# Shaping a nanobody against a phosphopantetheine-binding protein

The binder covers a largely helical, hydrophobic surface and a neighbouring loop on a phosphopantetheine-binding protein from Actinomycetes.

Target: MEAYPVAGVSWERFAEVLEPYMSRLTGGISRQTELEAAGLDSLSLVELVVVIETEWDVELPLDALNWDTFATAGTLFDAVTGVVARAK

Starting nanobody: QVQLVESGGGLVRPGGSLRLSCAASGSVGIFDMMGWYRQAPGKQRELVARISSGGSTEYADSVKGRFTISRDNAKNAVYLQMNSLKPEDTAVYYCDAIDESGGWTLYWGQGTQVTVSS

The predicted pose of the binder on its target:
């Protein structure tokens, strides 16, 4: 089930980082998991951004800090991997 | 382009006070949420205080009773009054804002240094 890391970001670790914020999720996190429906709200959103930036030592740009990017775990994963790749 | 600009940081002795300000540059509506985070060297950025457009507030336990957040919706500005400052309050303080119109966007300021030292 574990995928190879993309730009040093493994899906497994990424899912672990998201899990505390998925208070309404039943089952595991997948790329299709809709984050708001799974429990992410405006209070936890900012904390998740901070945790992501700390975990991968990046700053998410303004064009990533929006509802389109945070629509699903997959869209967020792709955005984070893209930012980490560009930081290298 | 909307940008948040912090001001009011500086060097102050323990027990002193500072007032931080943050205002949006550019044309914006009223933000749904505004707040302050801080980051000390080697630490994760942490919530200090936040305030909704309706005036509801939340504070980190470490600052309750010493810090007061307020906002001016007409100016799209947020303020942090910091009293009884301690060395452990030393950090870069960041303003943030969330605009929920048409879907949400999160904005960060560039930060202002607060140093509490004897």
């Amino acid at each position: 089930m574990e995928a190879y890391p993309v730009a040093g970001v493994s899906w497994e670790r990424f899912a672990e980082v998201l899990e505390p914020y998925m208070s309404r999720l039943t089952g595991g996190i997948s790329r299709q998991t809709e984050l708001e429906a799974a429990g992410l709200d405006s209070l936890s959103l900012v904390e998740l951004v901070v945790v992501i930036e700390t975990e991968w030592d990046v700053e998410l740009p303004l064009d990533a800090l929006n509802w389109d990017t945070f629509a699903t775990a997959g869209t967020l994963f792709d955005a984070v991997t893209g930012v980490v790749a560009r930081a290298k | 382009q909307v940008q948040l600009v912090e001001s009011g940081g500086g060097l102050v002795r323990p027990g002193g006070s500072l007032r931080l300000s943050c205002a949006a540059s550019g044309s914006v509506g009223i933000f749904d949420m505004m707040g302050w985070y801080r980051q000390a060297p080697g630490k994760q950025r942490e919530l200090v205080a936040r305030i909704s457009s309706g005036g509801s507030t939340e504070y980190a336990d470490s600052v309750k009773g010493r810090f007061t957040i307020s906002r001016d919706n007409a100016k799209n500005a947020v303020y942090l009054q910091m009293n009884s400052l301690k060395p452990e309050d030393t950090a870069v303080y960041y303003c943030d804002a969330i605009d929920e119109s048409g879907g949400w966007t999160l904005y960060w300021g560039q930060g202002t240094q607060v140093t509490v030292s004897s």

All structures and binding effects here are computed, not measured, and may be mistaken. Numbering runs sequentially along each chain, without an antibody scheme. Replacements are made in the binder and compared with the baseline, the best design so far.

## Trial 1: E58R and L106V

Binder Glu58, in CDR2, makes no lasting contact. Leu106, in CDR3, rests against target Val46, Val49 and Leu65, and shares a backbone hydrogen bond with Leu65. Does this variant lose affinity?

Prediction: Yes, a great deal. No reliable pose emerges. Valine may be too short for this hydrophobic patch, but the charge reversal could also contribute.

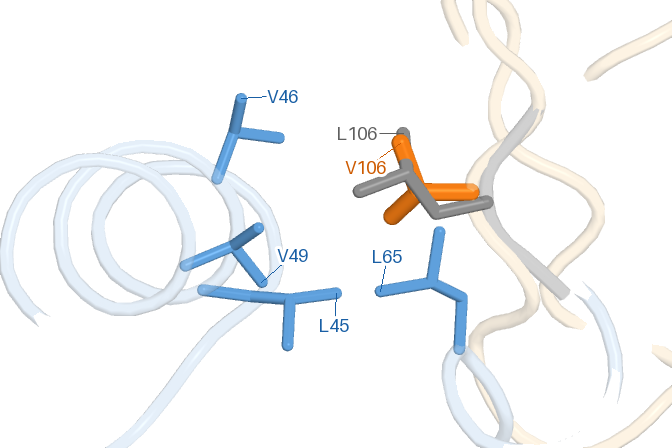
L106V laid onto the baseline pose, with the old side chain gray, the new one orange, and target Leu45, Val46, Val49 and Leu65 blue. Each close-up shows one of several predicted models, with close polar atoms joined by dashes; the text follows the consensus of the predictions, so the two can differ.

## Trial 2: T105N and L106A

In CDR3, Thr105 grazes target Leu62, Leu65 and Asn66, next to Leu106 on its hydrophobic patch. Would you expect these replacements to destabilise the complex?

Prediction: Yes, probably severely. The binder has no dependable placement. Alanine removes most of leucine's nonpolar surface, a plausible cause, though T105N is not tested separately.

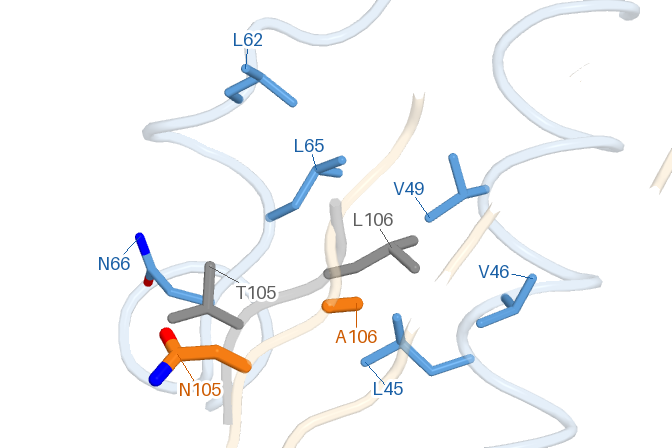
L106A and T105N with target Val46, Val49, Leu62, Leu65 and Asn66.

## Trial 3: D96S

Asp96, in CDR3, only brushes target Val46. Suppose serine took its place. What would happen to binding?

Prediction: Probably little change. Serine makes no steady contact, suggesting that the acid contributes little. The baseline keeps Asp96.

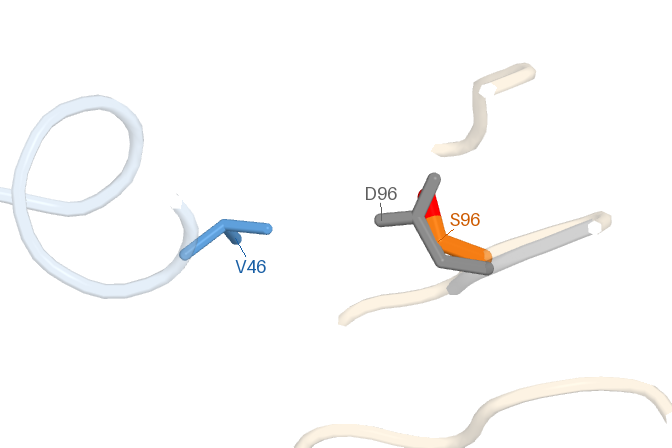
D96S beside target Val46.

## Trial 4: R50V and G102Y

Arg50, in CDR2, lies against target Leu43 and forms a salt bridge with Glu47. Gly102, in CDR3, skims target Trp67. Should you prioritize this variant?

Prediction: No, expected binding falls steeply. The pose becomes uncertain. Valine cannot form the salt bridge, and tyrosine may crowd the loop; either could matter.

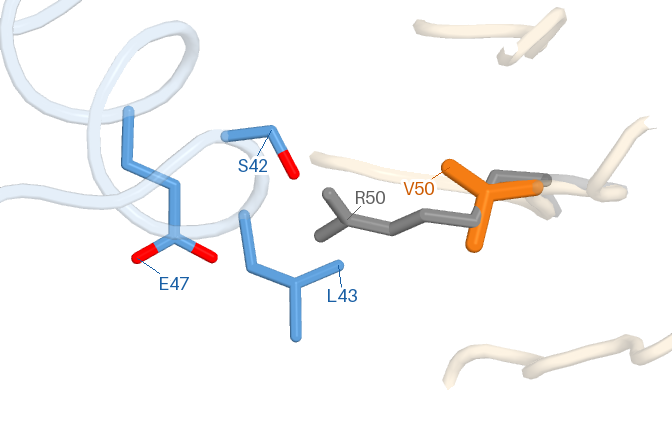
R50V laid onto the baseline pose, near target Ser42, Leu43 and Glu47.

## Trial 5: E58Y

Glu58, with no persistent target contact, now changes alone. Does tyrosine here cost affinity?

Prediction: Yes, heavily. No trustworthy pose is found, which the contacts do not explain. Since this position is sensitive, trial 1 cannot be blamed on L106V alone.

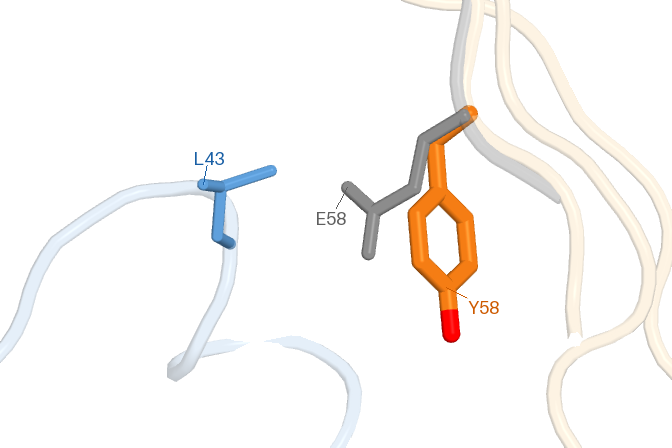
E58Y laid onto the baseline pose, with target Leu43.

## Trial 6: I98L and G103E

In CDR3, Ile98 leans on target Ser42, while Gly103 lightly touches Trp67. Would these replacements destabilise the complex?

Prediction: Yes, likely by a wide margin. No convincing arrangement remains. Leucine branches differently and glutamate restricts a flexible backbone, so either might distort the loop.

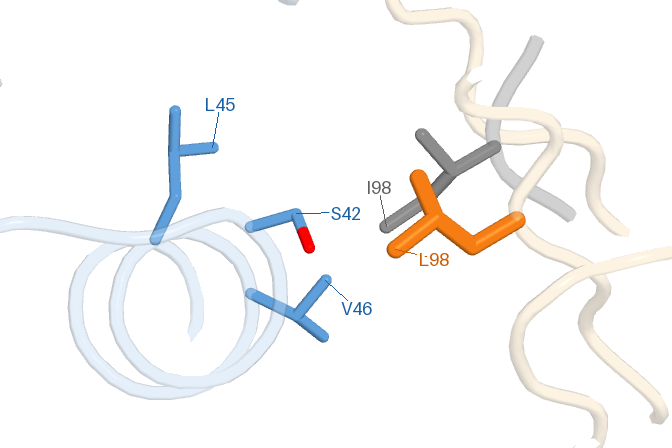
I98L with target Ser42, Leu45 and Val46.

## Trial 7: Y107Q

Tyr107, in CDR3, lies against target Leu62. What would happen to binding with glutamine here?

Prediction: It would probably weaken greatly. The binder cannot be placed with confidence. A flexible polar amide seems a poor substitute for a ring covering leucine.

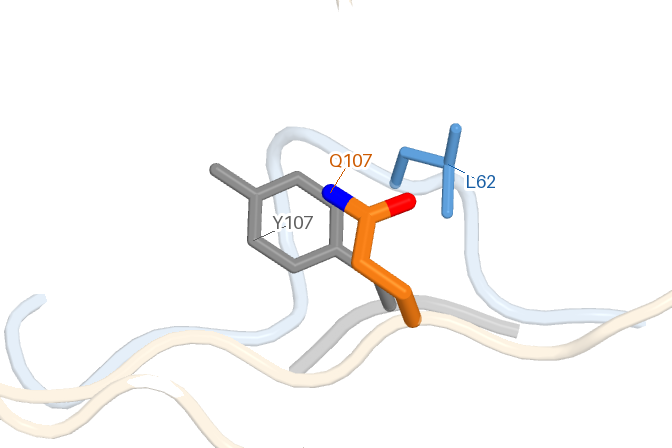
Y107Q beside target Leu62.

## Trial 8: D96N and W104F

Asp96 is only marginally in touch with target Val46. Trp104, in CDR3, nestles among target Leu45, Leu65, Asn66, Trp67 and Phe70, with a backbone hydrogen bond to Trp67. Is this variant worth prioritizing?

Prediction: No, computed binding drops sharply. The pose is unresolved. Since position 96 tolerated serine, suspicion falls on phenylalanine underfilling the pocket, although neither replacement is isolated.

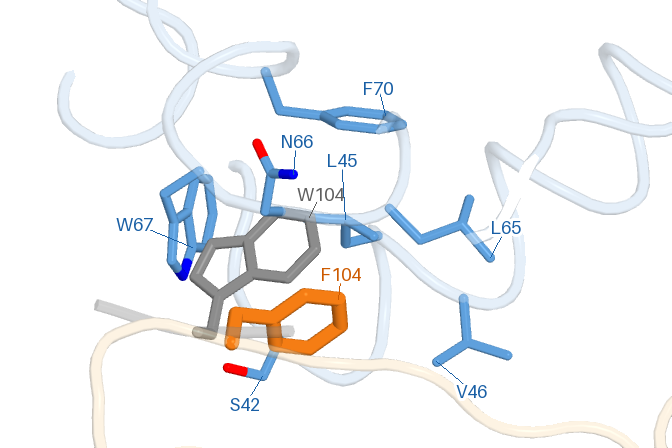
W104F among target Leu45, Leu65, Asn66, Trp67 and Phe70.

## Trial 9: L106V and Y107R

Together, binder Leu106 and Tyr107 cover target Val46, Val49, Leu62 and Leu65. Does this variant lose affinity?

Prediction: Yes, the loss is large. No credible pose results. Shortening one side chain and charging its neighbour probably leaves this nonpolar surface poorly matched.

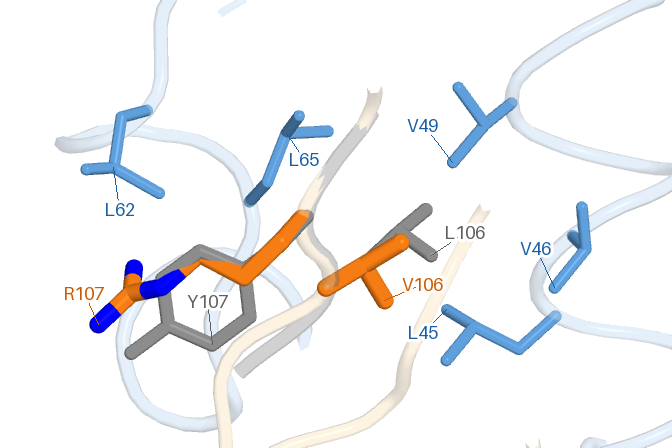
L106V and Y107R laid onto the baseline pose, with target Val46, Val49, Leu62 and Leu65.

## Trial 10: I98T

Ile98, against target Ser42, now changes alone. Would you expect threonine to destabilise the complex?

Prediction: Yes, likely drastically. The placement becomes unreliable. Threonine keeps the branching near the backbone but is smaller and polar, suggesting that hydrophobic bulk matters.

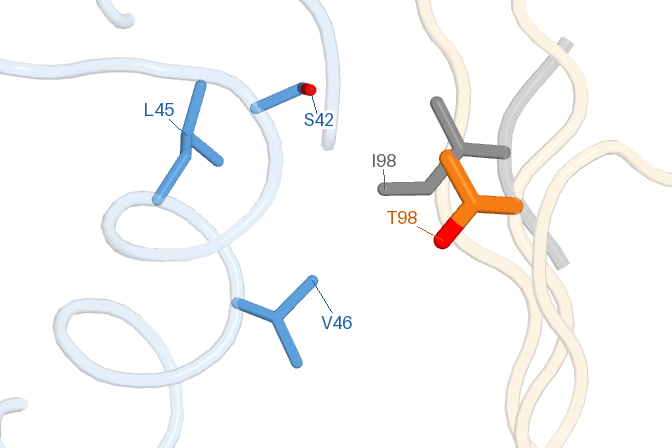
I98T near target Ser42, Leu45 and Val46.

## Trial 11: T105Q

Thr105 has only glancing contact with target Leu62, Leu65 and Asn66. Suppose glutamine were introduced. How would binding respond?

Prediction: It would likely improve. Gln105 rests on target Leu62 and hydrogen-bonds to the backbones of Leu62 and Leu65. Its length apparently brings an amide within reach of groups that threonine misses. T105Q enters the baseline.

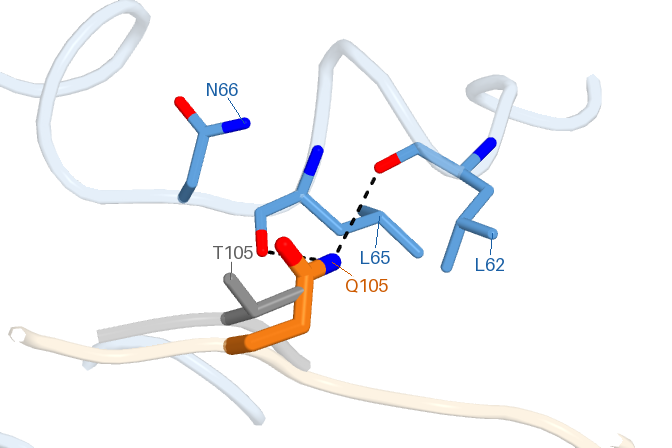
T105Q with target Leu62, Leu65 and Asn66.

## Trial 12: Q105R

Gln105 bridges the backbones of target Leu62 and Leu65 and sits against Leu62. Should you prioritize arginine here?

Prediction: No, expected binding falls far. Arginine keeps the hydrogen bond to Leu62 but loses the packing and the bond to Leu65. Elsewhere, target Glu47 gains a hydrogen bond from binder Tyr37 and a salt bridge with Arg50, yet these do not compensate. Glutamine's particular geometry seems to matter.

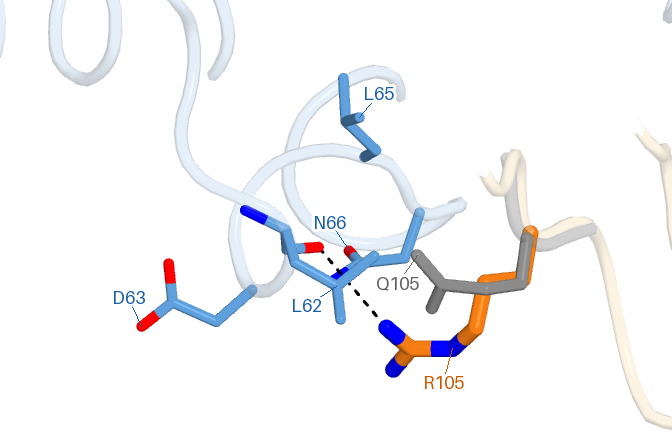
Q105R with target Leu62, Asp63, Leu65 and Asn66.

## Trial 13: M33Y and Y107F

Met33, in CDR1, contacts target Leu43, and Tyr107 covers target Leu62. Does this variant lose affinity?

Prediction: No, it gains affinity. Tyr33 and Phe107 keep the same partners, and framework Tyr37 gains a hydrogen bond to target Glu47. Both rings plausibly suit their leucines, but neither can take sole credit. Both join the baseline.

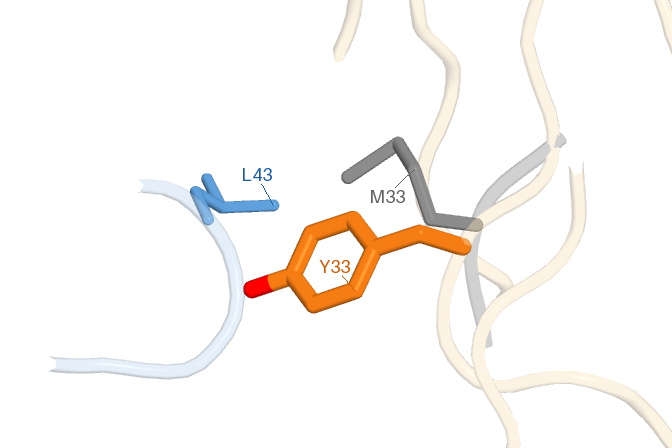
M33Y beside target Leu43.

## Trial 14: W104D and L106Y

Trp104 fills its pocket and, in this baseline, also hydrogen-bonds to the backbone of target Ser42. Leu106 still meets target Val46, Val49 and Leu65. Would these replacements destabilise the complex?

Prediction: Yes, probably profoundly. No well-defined pose survives. Aspartate would bring charge into a hydrophobic pocket, and tyrosine may be too bulky for leucine's place.

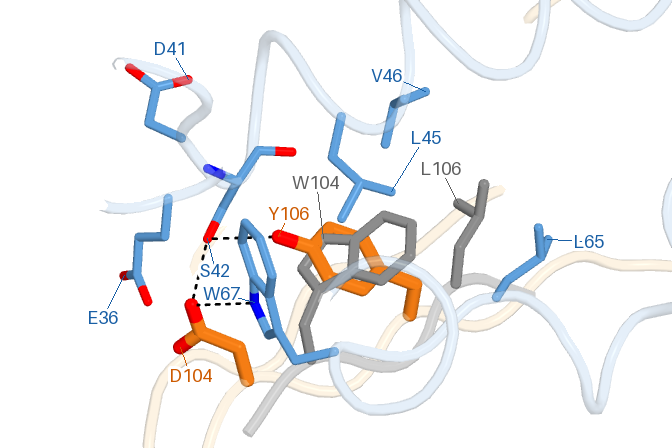
W104D and L106Y with target Ser42, Leu45, Val46, Leu65 and Trp67.

## Trial 15: E100L and F107N

Glu100, in CDR3, hydrogen-bonds to target Ser42, while Phe107 rests on Leu62. What would these replacements do to binding?

Prediction: It would probably weaken considerably. The binder's position is left in doubt. Leucine's side chain cannot hydrogen-bond, and asparagine removes the ring, as glutamine did in trial 7; their effects cannot be separated.

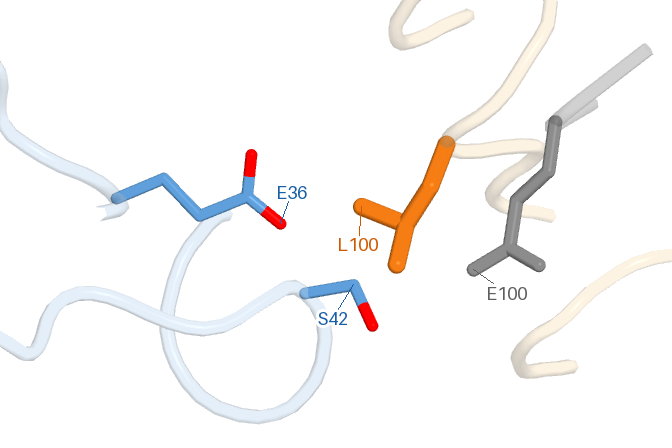
E100L near target Glu36 and Ser42.

## Trial 16: R50F and G103D

In this baseline, Arg50 contacts target Leu43 without the salt bridge, and Gly103 grazes Trp67. Does this variant deserve priority?

Prediction: No, modelled binding falls substantially. Phe50 still meets Leu43, while Asp103 has no steady partner. Binder Gln44 loses contact with target Val50, and the hydrogen bonds from Trp104 to the Ser42 backbone and Gln105 to the Leu62 backbone disappear. Either replacement may have shifted the binder.

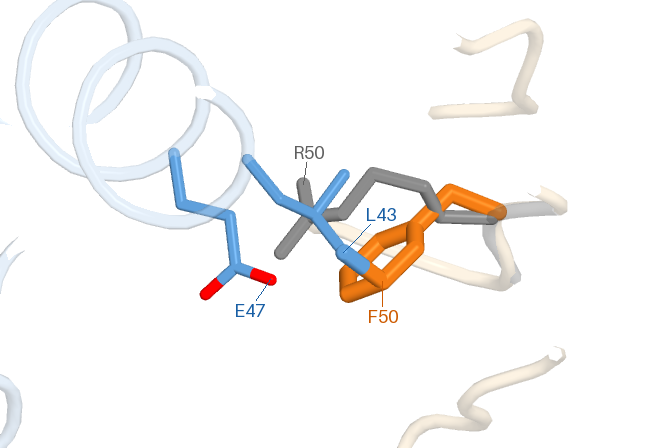
R50F with target Leu43 and Glu47, the baseline binder laid onto the new pose.

## Trial 17: I98Q

Ile98 now sits against target Val46. Does glutamine here lose affinity?

Prediction: Yes, a lot. No secure pose is obtained. As with threonine, a polar group seems ill-suited to this spot.

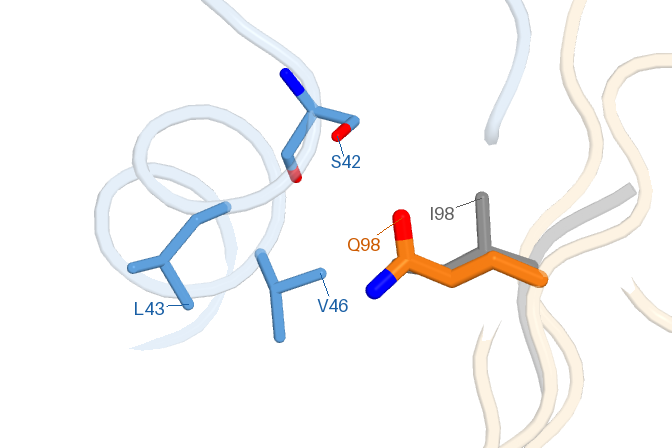
I98Q near target Ser42, Leu43 and Val46.

## Trial 18: G103V

Gly103 makes faint contact with target Trp67. Would you expect valine to destabilise the complex?

Prediction: Yes, likely markedly. Val103 brushes target Asn66 instead. Neighbouring Trp104 trades its hydrogen bond to the backbone of target Ser42 for one to the side chain, and gains contact with Val46. Glycine may permit a loop shape that seats the tryptophan better, consistent with the glutamate and aspartate variants.

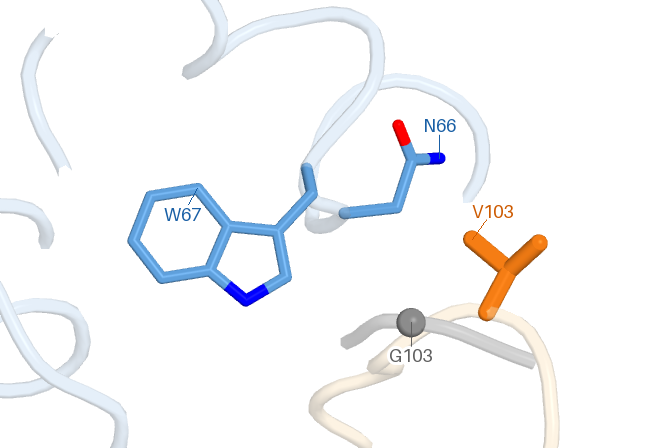
G103V with target Asn66 and Trp67.

## What this target wants from a binder

The best design carries M33Y, T105Q and Y107F. Its interface is confidently modelled, and it is predicted to bind better than the starting nanobody.

Final sequence: QVQLVESGGGLVRPGGSLRLSCAASGSVGIFDYMGWYRQAPGKQRELVARISSGGSTEYADSVKGRFTISRDNAKNAVYLQMNSLKPEDTAVYYCDAIDESGGWQLFWGQGTQVTVSS

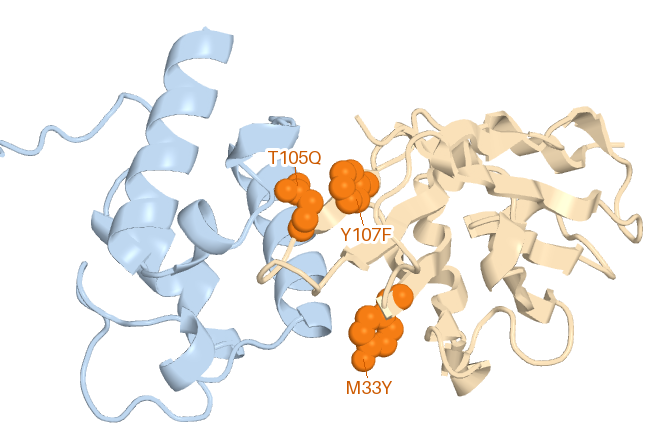
The final complex, with the target pale blue, the binder pale orange and the side chains that differ from the start as orange spheres.

The predictions favor a CDR3 that covers the target's hydrophobic surface while hydrogen-bonding to its backbone. That means Trp104 in the pocket around target Leu45, Trp67 and Phe70, Leu106 against Val46, Val49 and Leu65, and an aromatic ring at binder position 107 over Leu62. The clearest single gain comes from Gln105, whose amide reaches the backbones of target Leu62 and Leu65.

Around this core, binder Ile98 meets target Val46, Glu100 bonds to Ser42, and Tyr33 and Arg50 cover Leu43. The framework contributes too: Tyr37 bonds to target Glu47, Trp108 lies on Val46 and Val50, and Gln44 on Val50 and Thr54.

The predictions argue against polar replacements for Ile98 or the ring at 107, arginine at 105, and replacing Gly103. Resizing Trp104 or Leu106 also looks risky, though it was tried only alongside other replacements. Finally, as Glu58 shows, a residue without a steady target contact is not necessarily free to change.